# Designing a minibinder against Bacillus subtilis YobM

The target was the uncharacterized protein YobM from Bacillus subtilis.

Target sequence: MTNFVHKTVNGLKSLLDEKGAIKLFCSEGDIMEFLVTFSQDKATLNDIQSFEAKHQLTLPQDYQKFMTLHNGAKIFEILSDGENIGGGLQLFSLEEIEEELKYEDLFEDINGIPIGYLLEECHLMIDKDKVNQGDPNYLYIFESGLEYNPLNLNFEKFLDRYILANGEPFWDWRYYTAENYYRTR

Starting binder: ESEYEEIFINVYNRLMSYIAQRPGDPNEEKLEKVFEKAFEEYKKAKTYKEVKETSRELLSEVFEVLDE

Predicted complex (target, then binder):
């Protein structure tokens, strides 16, 4: 009850047409169409607790709230002439997280939990150490080539901002915006 | 143009709904100045690229105020 993930999810759903699509302004002035799919499957509290016990980890409460609404989602996949050509943010089901952990020794080495995948070969990650310390700023982006990019956000804020930014990598905007601010002042 | 203003109003309404439905005590005076600045920049926009850049700047500045 202490997070707003439900409001974020319902807000996005209210913008979708009957096929689960939304039209958004993109670069070059084009209007593009995107698909948003929320899994009809829901993780129970038992599912989450079993997952935590099996992998000896703790999932943050705001992220758990999302999983109890939808065990997975694909947000802003591109529709081109009615064809889904991928892209956007994939939020993993518990089963998909388990597959990522099984096949990627690297995530164990960096003590992270992969919870999503972005088009540009980036993983949305939970920092297990920060969760265990009670730090709400537990998300980071892990890019190919060993780059760790802390977001200084929890899941509820990340999801809200990603949707408000129409799927753009808004975390890069802080650097760009700060640079422009200093250059124009 | 009305098309550009319609885009700005849509972004503005989504941001106001976001802020109103989330916990926090944001600096309302800073937010008002950010929105006023963004509206003036929208009125100057001549291209879709300029409208998009103004929208990005608006979102970034709002996120900064919310993070303070």
């Amino acid at each position: 009850m202490t997070n707003f993930v439900h409001k974020t999810v319902n807000g996005l759903k209210s913008l979708l047409d009957e096929k689960g699509a939304i039209k958004l302004f993109c670069s070059e002035g084009d209007i593009m169409e995107f698909l948003v799919t929320f899994s009809q499957d829901k993780a129970t509290l038992n599912d989450i607790q079993s997952f935590e016990a099996k992998h000896q980890l703790t999932l943050p409460q705001d992220y758990q709230k999302f999983m109890t609404l939808h065990n997975g989602a694909k947000i802003f996949e591109i529709l081109s002439d009615g064809e889904n050509i991928g892209g956007g943010l994939q939020l993993f089901s518990l089963e998909e997280i388990e597959e990522e952990l099984k096949y990627e020794d690297l995530f164990e080495d960096i003590n992270g939990i992969p919870i999503g995948y972005l088009l540009e070969e980036c993983h949305l990650m939970i920092d297990k150490d920060k969760v265990n310390q009670g730090d709400p700023n537990y998300l980071y982006i892990f890019e190919s080539g060993l780059e760790y990019n802390p977001l200084n956000l929890n899941f509820e804020k990340f999801l809200d901002r990603y949707i408000l930014a129409n799927g753009e990598p808004f975390w890069d905007w802080r650097y760009y915006t700060a640079e422009n601010y200093y250059r124009t002042r | 143009e009305s098309e550009y203003e319609e885009i700005f109003i849509n972004v503005y309404n989504r941001l106001m709904s976001y802020i109103a439905q989330r916990p926090g005590d944001p600096n309302e005076e800073k937010l008002e100045k950010v929105f006023e600045k963004a509206f003036e920049e929208y009125k100057k926009a001549k291209t879709y690229k300029e409208v998009k850049e103004t929208s990005r700047e608006l979102l970034s500045e709002v996120f900064e105020v919310l993070d303070e």

All structures here were generated by a model, and all effects on binding were predicted from them rather than measured.

## Helix 1, the following loop and helix 3

Step 1 introduced N10F/V11L, and the binder's predicted affinity held steady. Neither helix 1 position made a lasting contact with the target before or after, so the added hydrophobic surface apparently found no partner in this pose. The starting design remained the parent sequence.

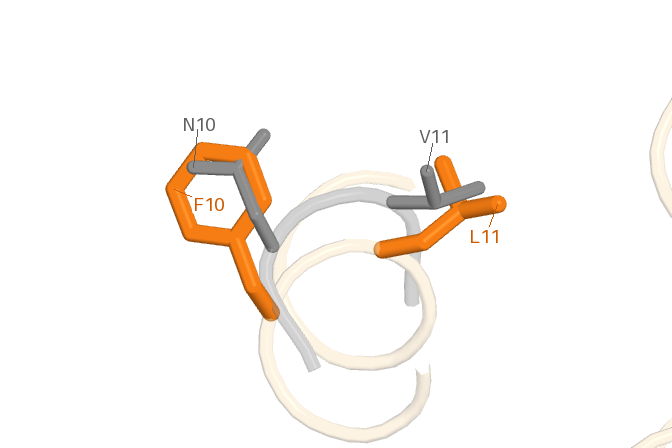
N10F/V11L, with old side chains in gray and new ones in orange; target residues, blue in other close-ups, are too distant to appear. Each close-up shows one of several predicted models, with close polar atoms joined by dashes; some don't hold up in repeat predictions, and the text doesn't count them.

For this binder, P23V/R56F in step 2 was computed to be binding-neutral and was not kept. In the loop, valine lost the proline's contact with target Phe4. On helix 3, phenylalanine gave up the arginine's salt bridge to target Glu168, stayed against Trp173 and reached Ala178 and Tyr181. The binder shifted, and the gains may have offset the losses.

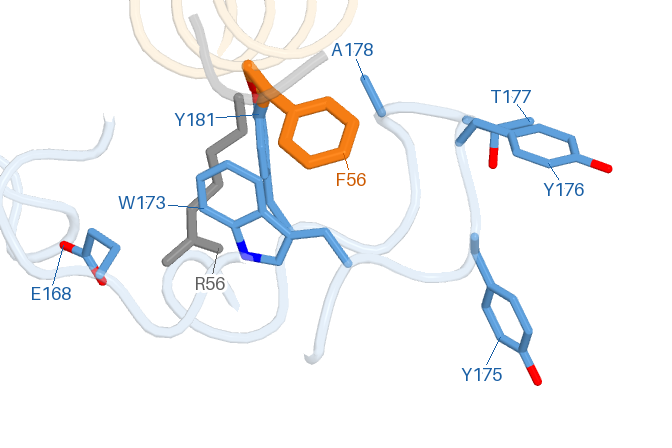
R56F near target Glu168, Trp173, Ala178 and Tyr181.

According to the model, Y18N/F63G in step 3 likely diminished binding severely. Binder Tyr18 had rested on target Asp160 and Leu164, and binder Phe63 on target Arg161, Leu164 and Phe170. Without those rings, the binder could not be placed reliably. Both mutations probably uncovered the same hydrophobic patch around Leu164, and the pair was dropped.

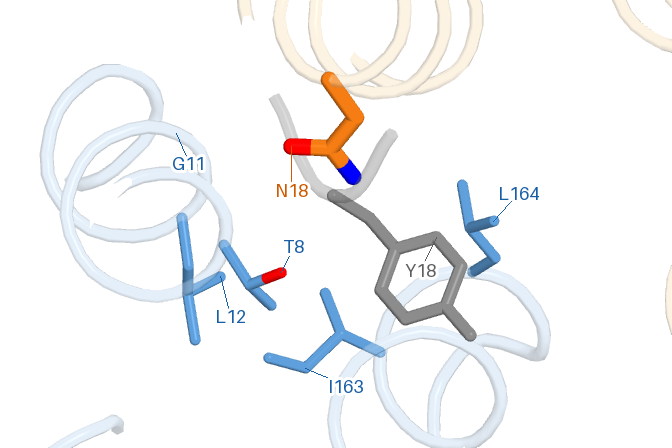
Y18N, with the old binder superposed on the new pose, near target Gly11, Leu12, Ile163 and Leu164.

With R56K/E57H present in step 4, the binder's hold was predicted to loosen, so the parent sequence stood. Binder Arg56 had paired with target Glu168 and leaned on Trp173, while binder Glu57 had no stable partner. Lysine preserves the positive charge, and with no trustworthy pose for the variant, the contacts left the loss unexplained.

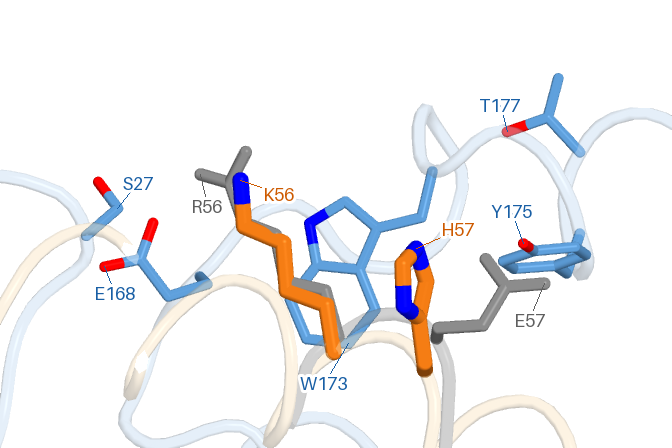
R56K/E57H near target Glu168, Trp173 and Tyr175.

When the binder carried Y48K/L59I in step 5, its predicted affinity fell. On helix 3, Tyr48 had lain against target Phe25 and Gly29, and binder Leu59 against target Leu164 and Trp173. Replacing a ring with a flexible, charged chain may have cost packing, but the new pose was too uncertain to tell. Neither mutation was retained.

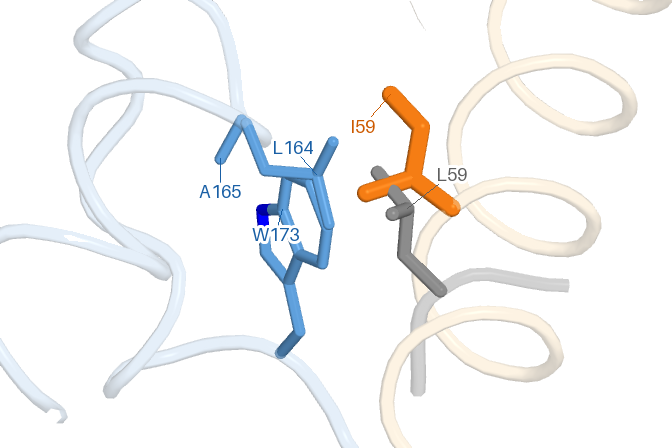
L59I near target Leu164, Ala165 and Trp173.

## The target's strand and neighboring helices

In step 6, R14F/Q21A was predicted to help binding greatly. Binder Arg14 had hydrogen-bonded to target Asn166 and the backbone of Ile163. Phenylalanine instead settled among target Leu15, Ile22, Leu24, Ile163 and Asn166, a largely aliphatic pocket that plausibly suits a nonpolar ring better than a charge. Binder position 21 traded its contacts with target Lys7 for packing on Gly11, where a small side chain allows a close approach.

The pose also moved, bringing binder Asn10 into hydrogen bonds with the backbone of target Lys23 and Phe25. Neither mutation was tested alone, and both entered the parent sequence.

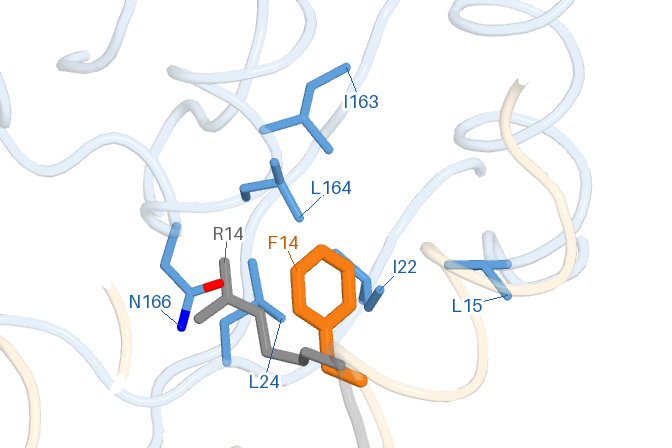
R14F, with the old binder superposed on the new pose, among target Leu15, Ile22, Leu24, Ile163 and Asn166.

Step 7 put Y48K/L59I into this new parent sequence, where the model indicated a likely large loss of binding. Binder Tyr48 had been packing against target Phe25, Ser27 and Gly29 and hydrogen-bonding to the backbone of Cys26, Ser27 and Gly29. Lysine exchanged that network for a salt bridge to target Asp30, and the binder shifted. Its Ile59 still met target Ala165 and Trp173 but lost Leu164. An ion pair was probably a poor substitute for the tyrosine's fit, and the variant was discarded.

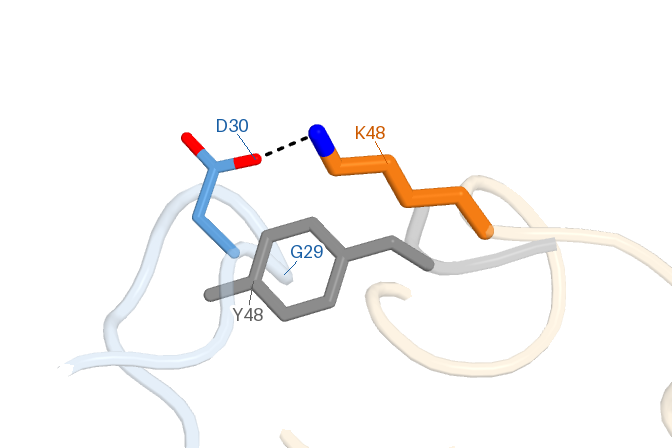
Y48K, with the old binder superposed on the new pose, beside target Gly29 and Asp30.

Once N10F/P23G was present in step 8, the modelled hold tightened greatly, and both mutations joined the parent sequence. Binder Phe10 gave up the asparagine's hydrogen bonds but spread across target Lys23, Leu24, Phe25 and Ile31. Binder Gly23 only grazed target Phe4, whereas proline had contacted Phe4 and Lys7. The new ring is the more obvious explanation, though the glycine may have contributed. Phe10 had found no partner in step 1, so its value perhaps depended on the pose reached in step 6.

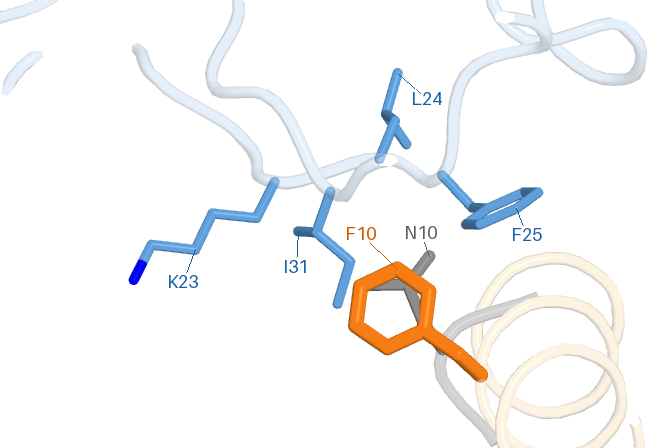
N10F against target Lys23, Leu24, Phe25 and Ile31.

## The binder's loop and the surface around target Trp173

With G24L/R56E in step 9, the computed affinity fell, and the parent sequence was unchanged. Binder position 24 went from brushing target Phe4 to brushing Asp160. Binder Glu56 stayed on target Trp173 and added a hydrogen bond to it. Neither local change explained the decline, but helix 1 lost some packing on target Leu12, Ile163 and Leu164, which may have mattered more.

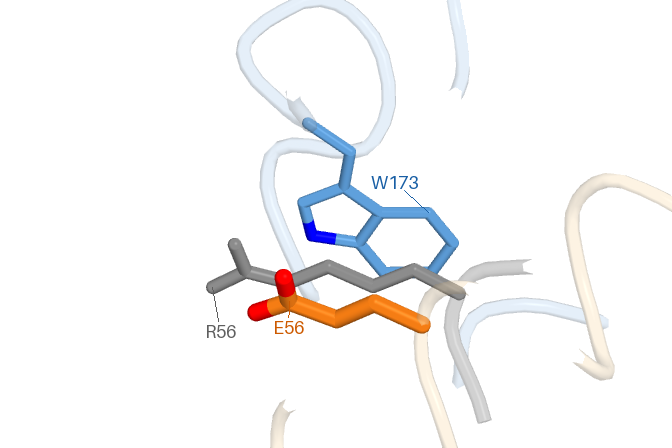
R56E beside target Trp173.

G24L/S60V, in step 10, was predicted to be binding-neutral. This time binder Leu24 rested on target Phe4 and Lys7, and binder Val60 reached target Tyr176 and Asn180, where serine had made no steady contact. However, binder Tyr48 lost contacts with target Phe25 and Cys26, possibly cancelling those gains. The pair was set aside.

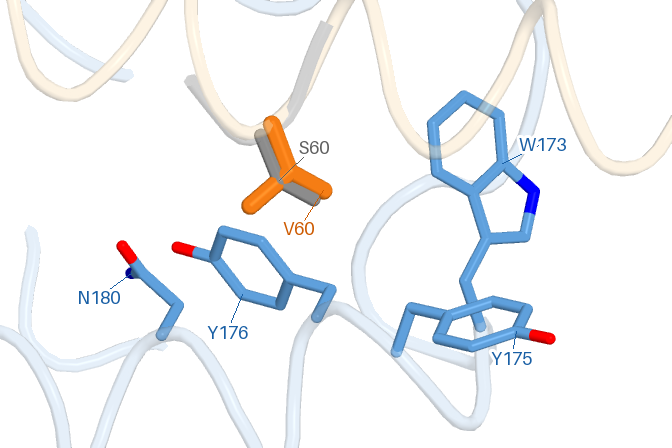
S60V near target Trp173, Tyr175, Tyr176 and Asn180.

## The binding faces of helices 1 and 3

By the model's account, F10W/Y18I in step 11 likely weakened binding sharply, and it was not kept. Binder Phe10 had covered the target strand, while binder Tyr18 had nestled among target Gly11, Leu12, Leu15, Ile163 and Leu164 and hydrogen-bonded to Asp160. No dependable pose emerged. Tryptophan may have been too bulky, or isoleucine too short to fill the tyrosine's pocket.

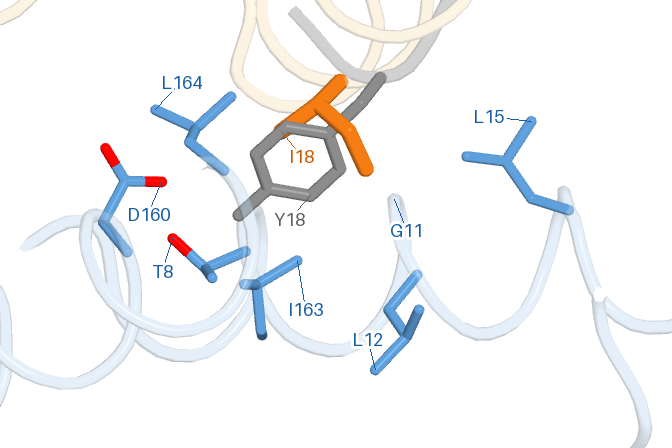
Y18I among target Gly11, Leu12, Leu15, Asp160, Ile163 and Leu164.

With Y48T/D67E in place in step 12, the hold was expected to loosen. Binder Glu67 kept the aspartate's salt bridge to target Arg161 and added others to Lys157 and Arg185. Binder Thr48, however, no longer engaged the target segment from Phe25 to Gly29. Extra charge pairing again seemed unable to replace the tyrosine, and the parent sequence stayed.

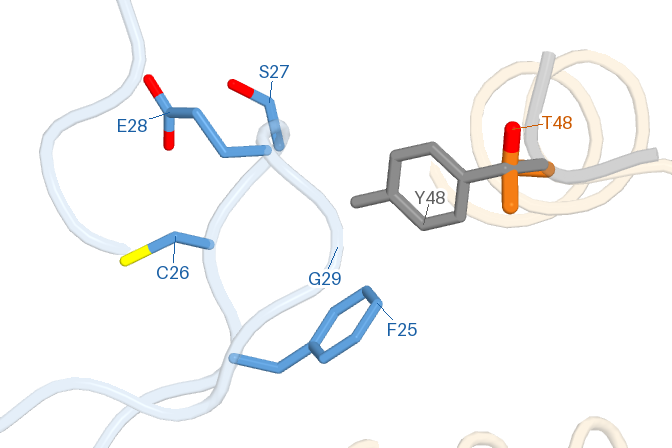
Y48T beside target Phe25, Cys26, Ser27, Glu28 and Gly29.

When the binder carried R56I/F63Q in step 13, its predicted affinity fell steeply. Binder Ile56 touched target Trp173 as arginine had. Binder Gln63 hydrogen-bonded to target Arg161 but lost the phenylalanine's packing on Leu164 and Phe170. Together with step 3, this suggested a need for a large nonpolar side chain at position 63, although neither step isolated it. The pair was rejected.

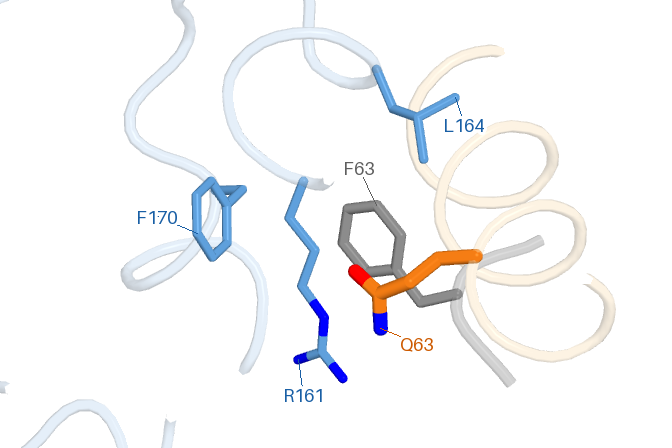
F63Q near target Arg161, Leu164 and Phe170.

In step 14, R56E/L59I was computed to help binding slightly and was taken into the parent sequence. Both positions kept their target partners, Trp173 for binder Glu56 and Leu164, Ala165 and Trp173 for binder Ile59. The small gain may have arisen nearby, where binder Glu57 and Ser60 now met target Tyr175 and binder Phe63 met target Tyr176. Each mutation had appeared earlier in an unfavorable pair, a reminder that a pair's outcome need not apply to each member.

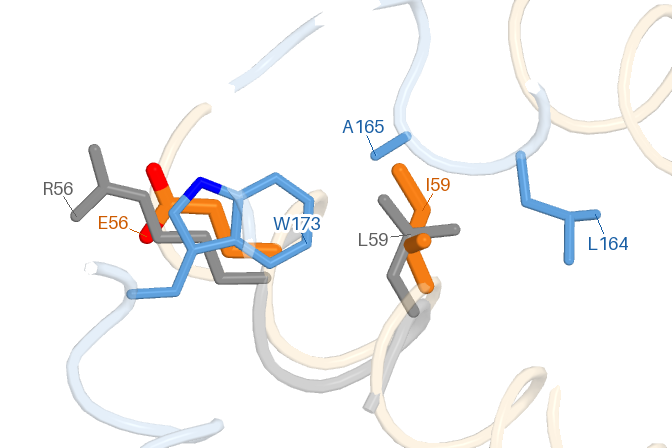
R56E/L59I against target Leu164, Ala165 and Trp173.

From what the model said, Y18F/E56R in step 15 likely had no effect on binding. Binder Phe18 kept the tyrosine's packing without its hydrogen bond to target Asp160, and binder Arg56 regained the salt bridge to target Glu168 while staying on Trp173. The ring at position 18 probably mattered more than its hydroxyl, though the two mutations could have compensated for each other. The parent sequence was retained.

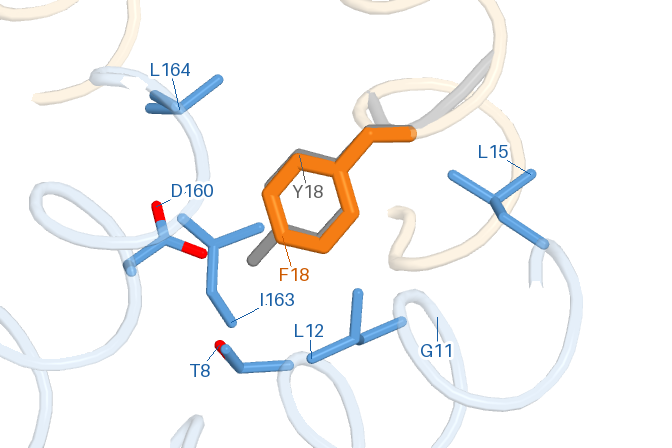
Y18F among target Gly11, Leu12, Leu15, Asp160, Ile163 and Leu164.

## The whole interface

The best design came from step 14 and carried N10F/R14F/Q21A/P23G/R56E/L59I. It was predicted to bind far better than the start, with a confidently modelled interface.

Final binder: ESEYEEIFIFVYNFLMSYIAARGGDPNEEKLEKVFEKAFEEYKKAKTYKEVKETSEELISEVFEVLDE

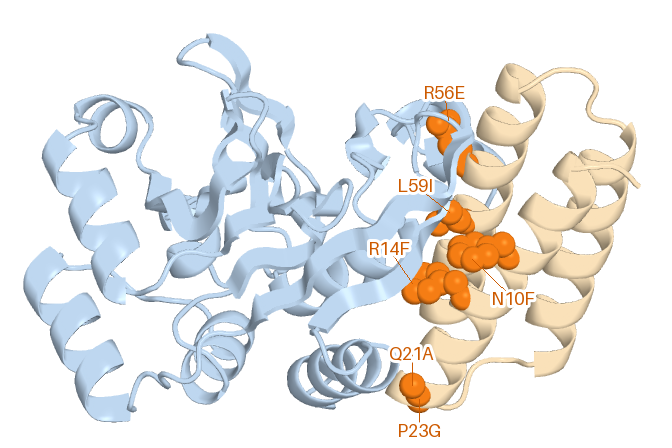
The final complex, with the target in pale blue, the binder in pale orange and side chains that differ from the start as orange spheres.

The predictions favored aromatic side chains on both binding helices. On helix 1, that meant Phe10 across the target strand from Lys23 to Phe25, Phe14 in the pocket by target Ile22 and Leu24, and tyrosine or phenylalanine at position 18. A small alanine at binder position 21 fitted opposite target Gly11.

On helix 3, they favored Tyr48 against the target's backbone from Cys26 to Gly29, leucine or isoleucine at position 59 between target Leu164 and Trp173, and binder Phe63 over target Leu164 and Phe170. An acidic residue at binder position 67 paired with target Arg161, while position 56 showed no consistent charge preference. The changes to avoid were those that replaced the rings at binder positions 18, 48 and 63 with smaller or more polar side chains. Every pair that did so lowered predicted binding, even when it added salt bridges or a hydrogen bond.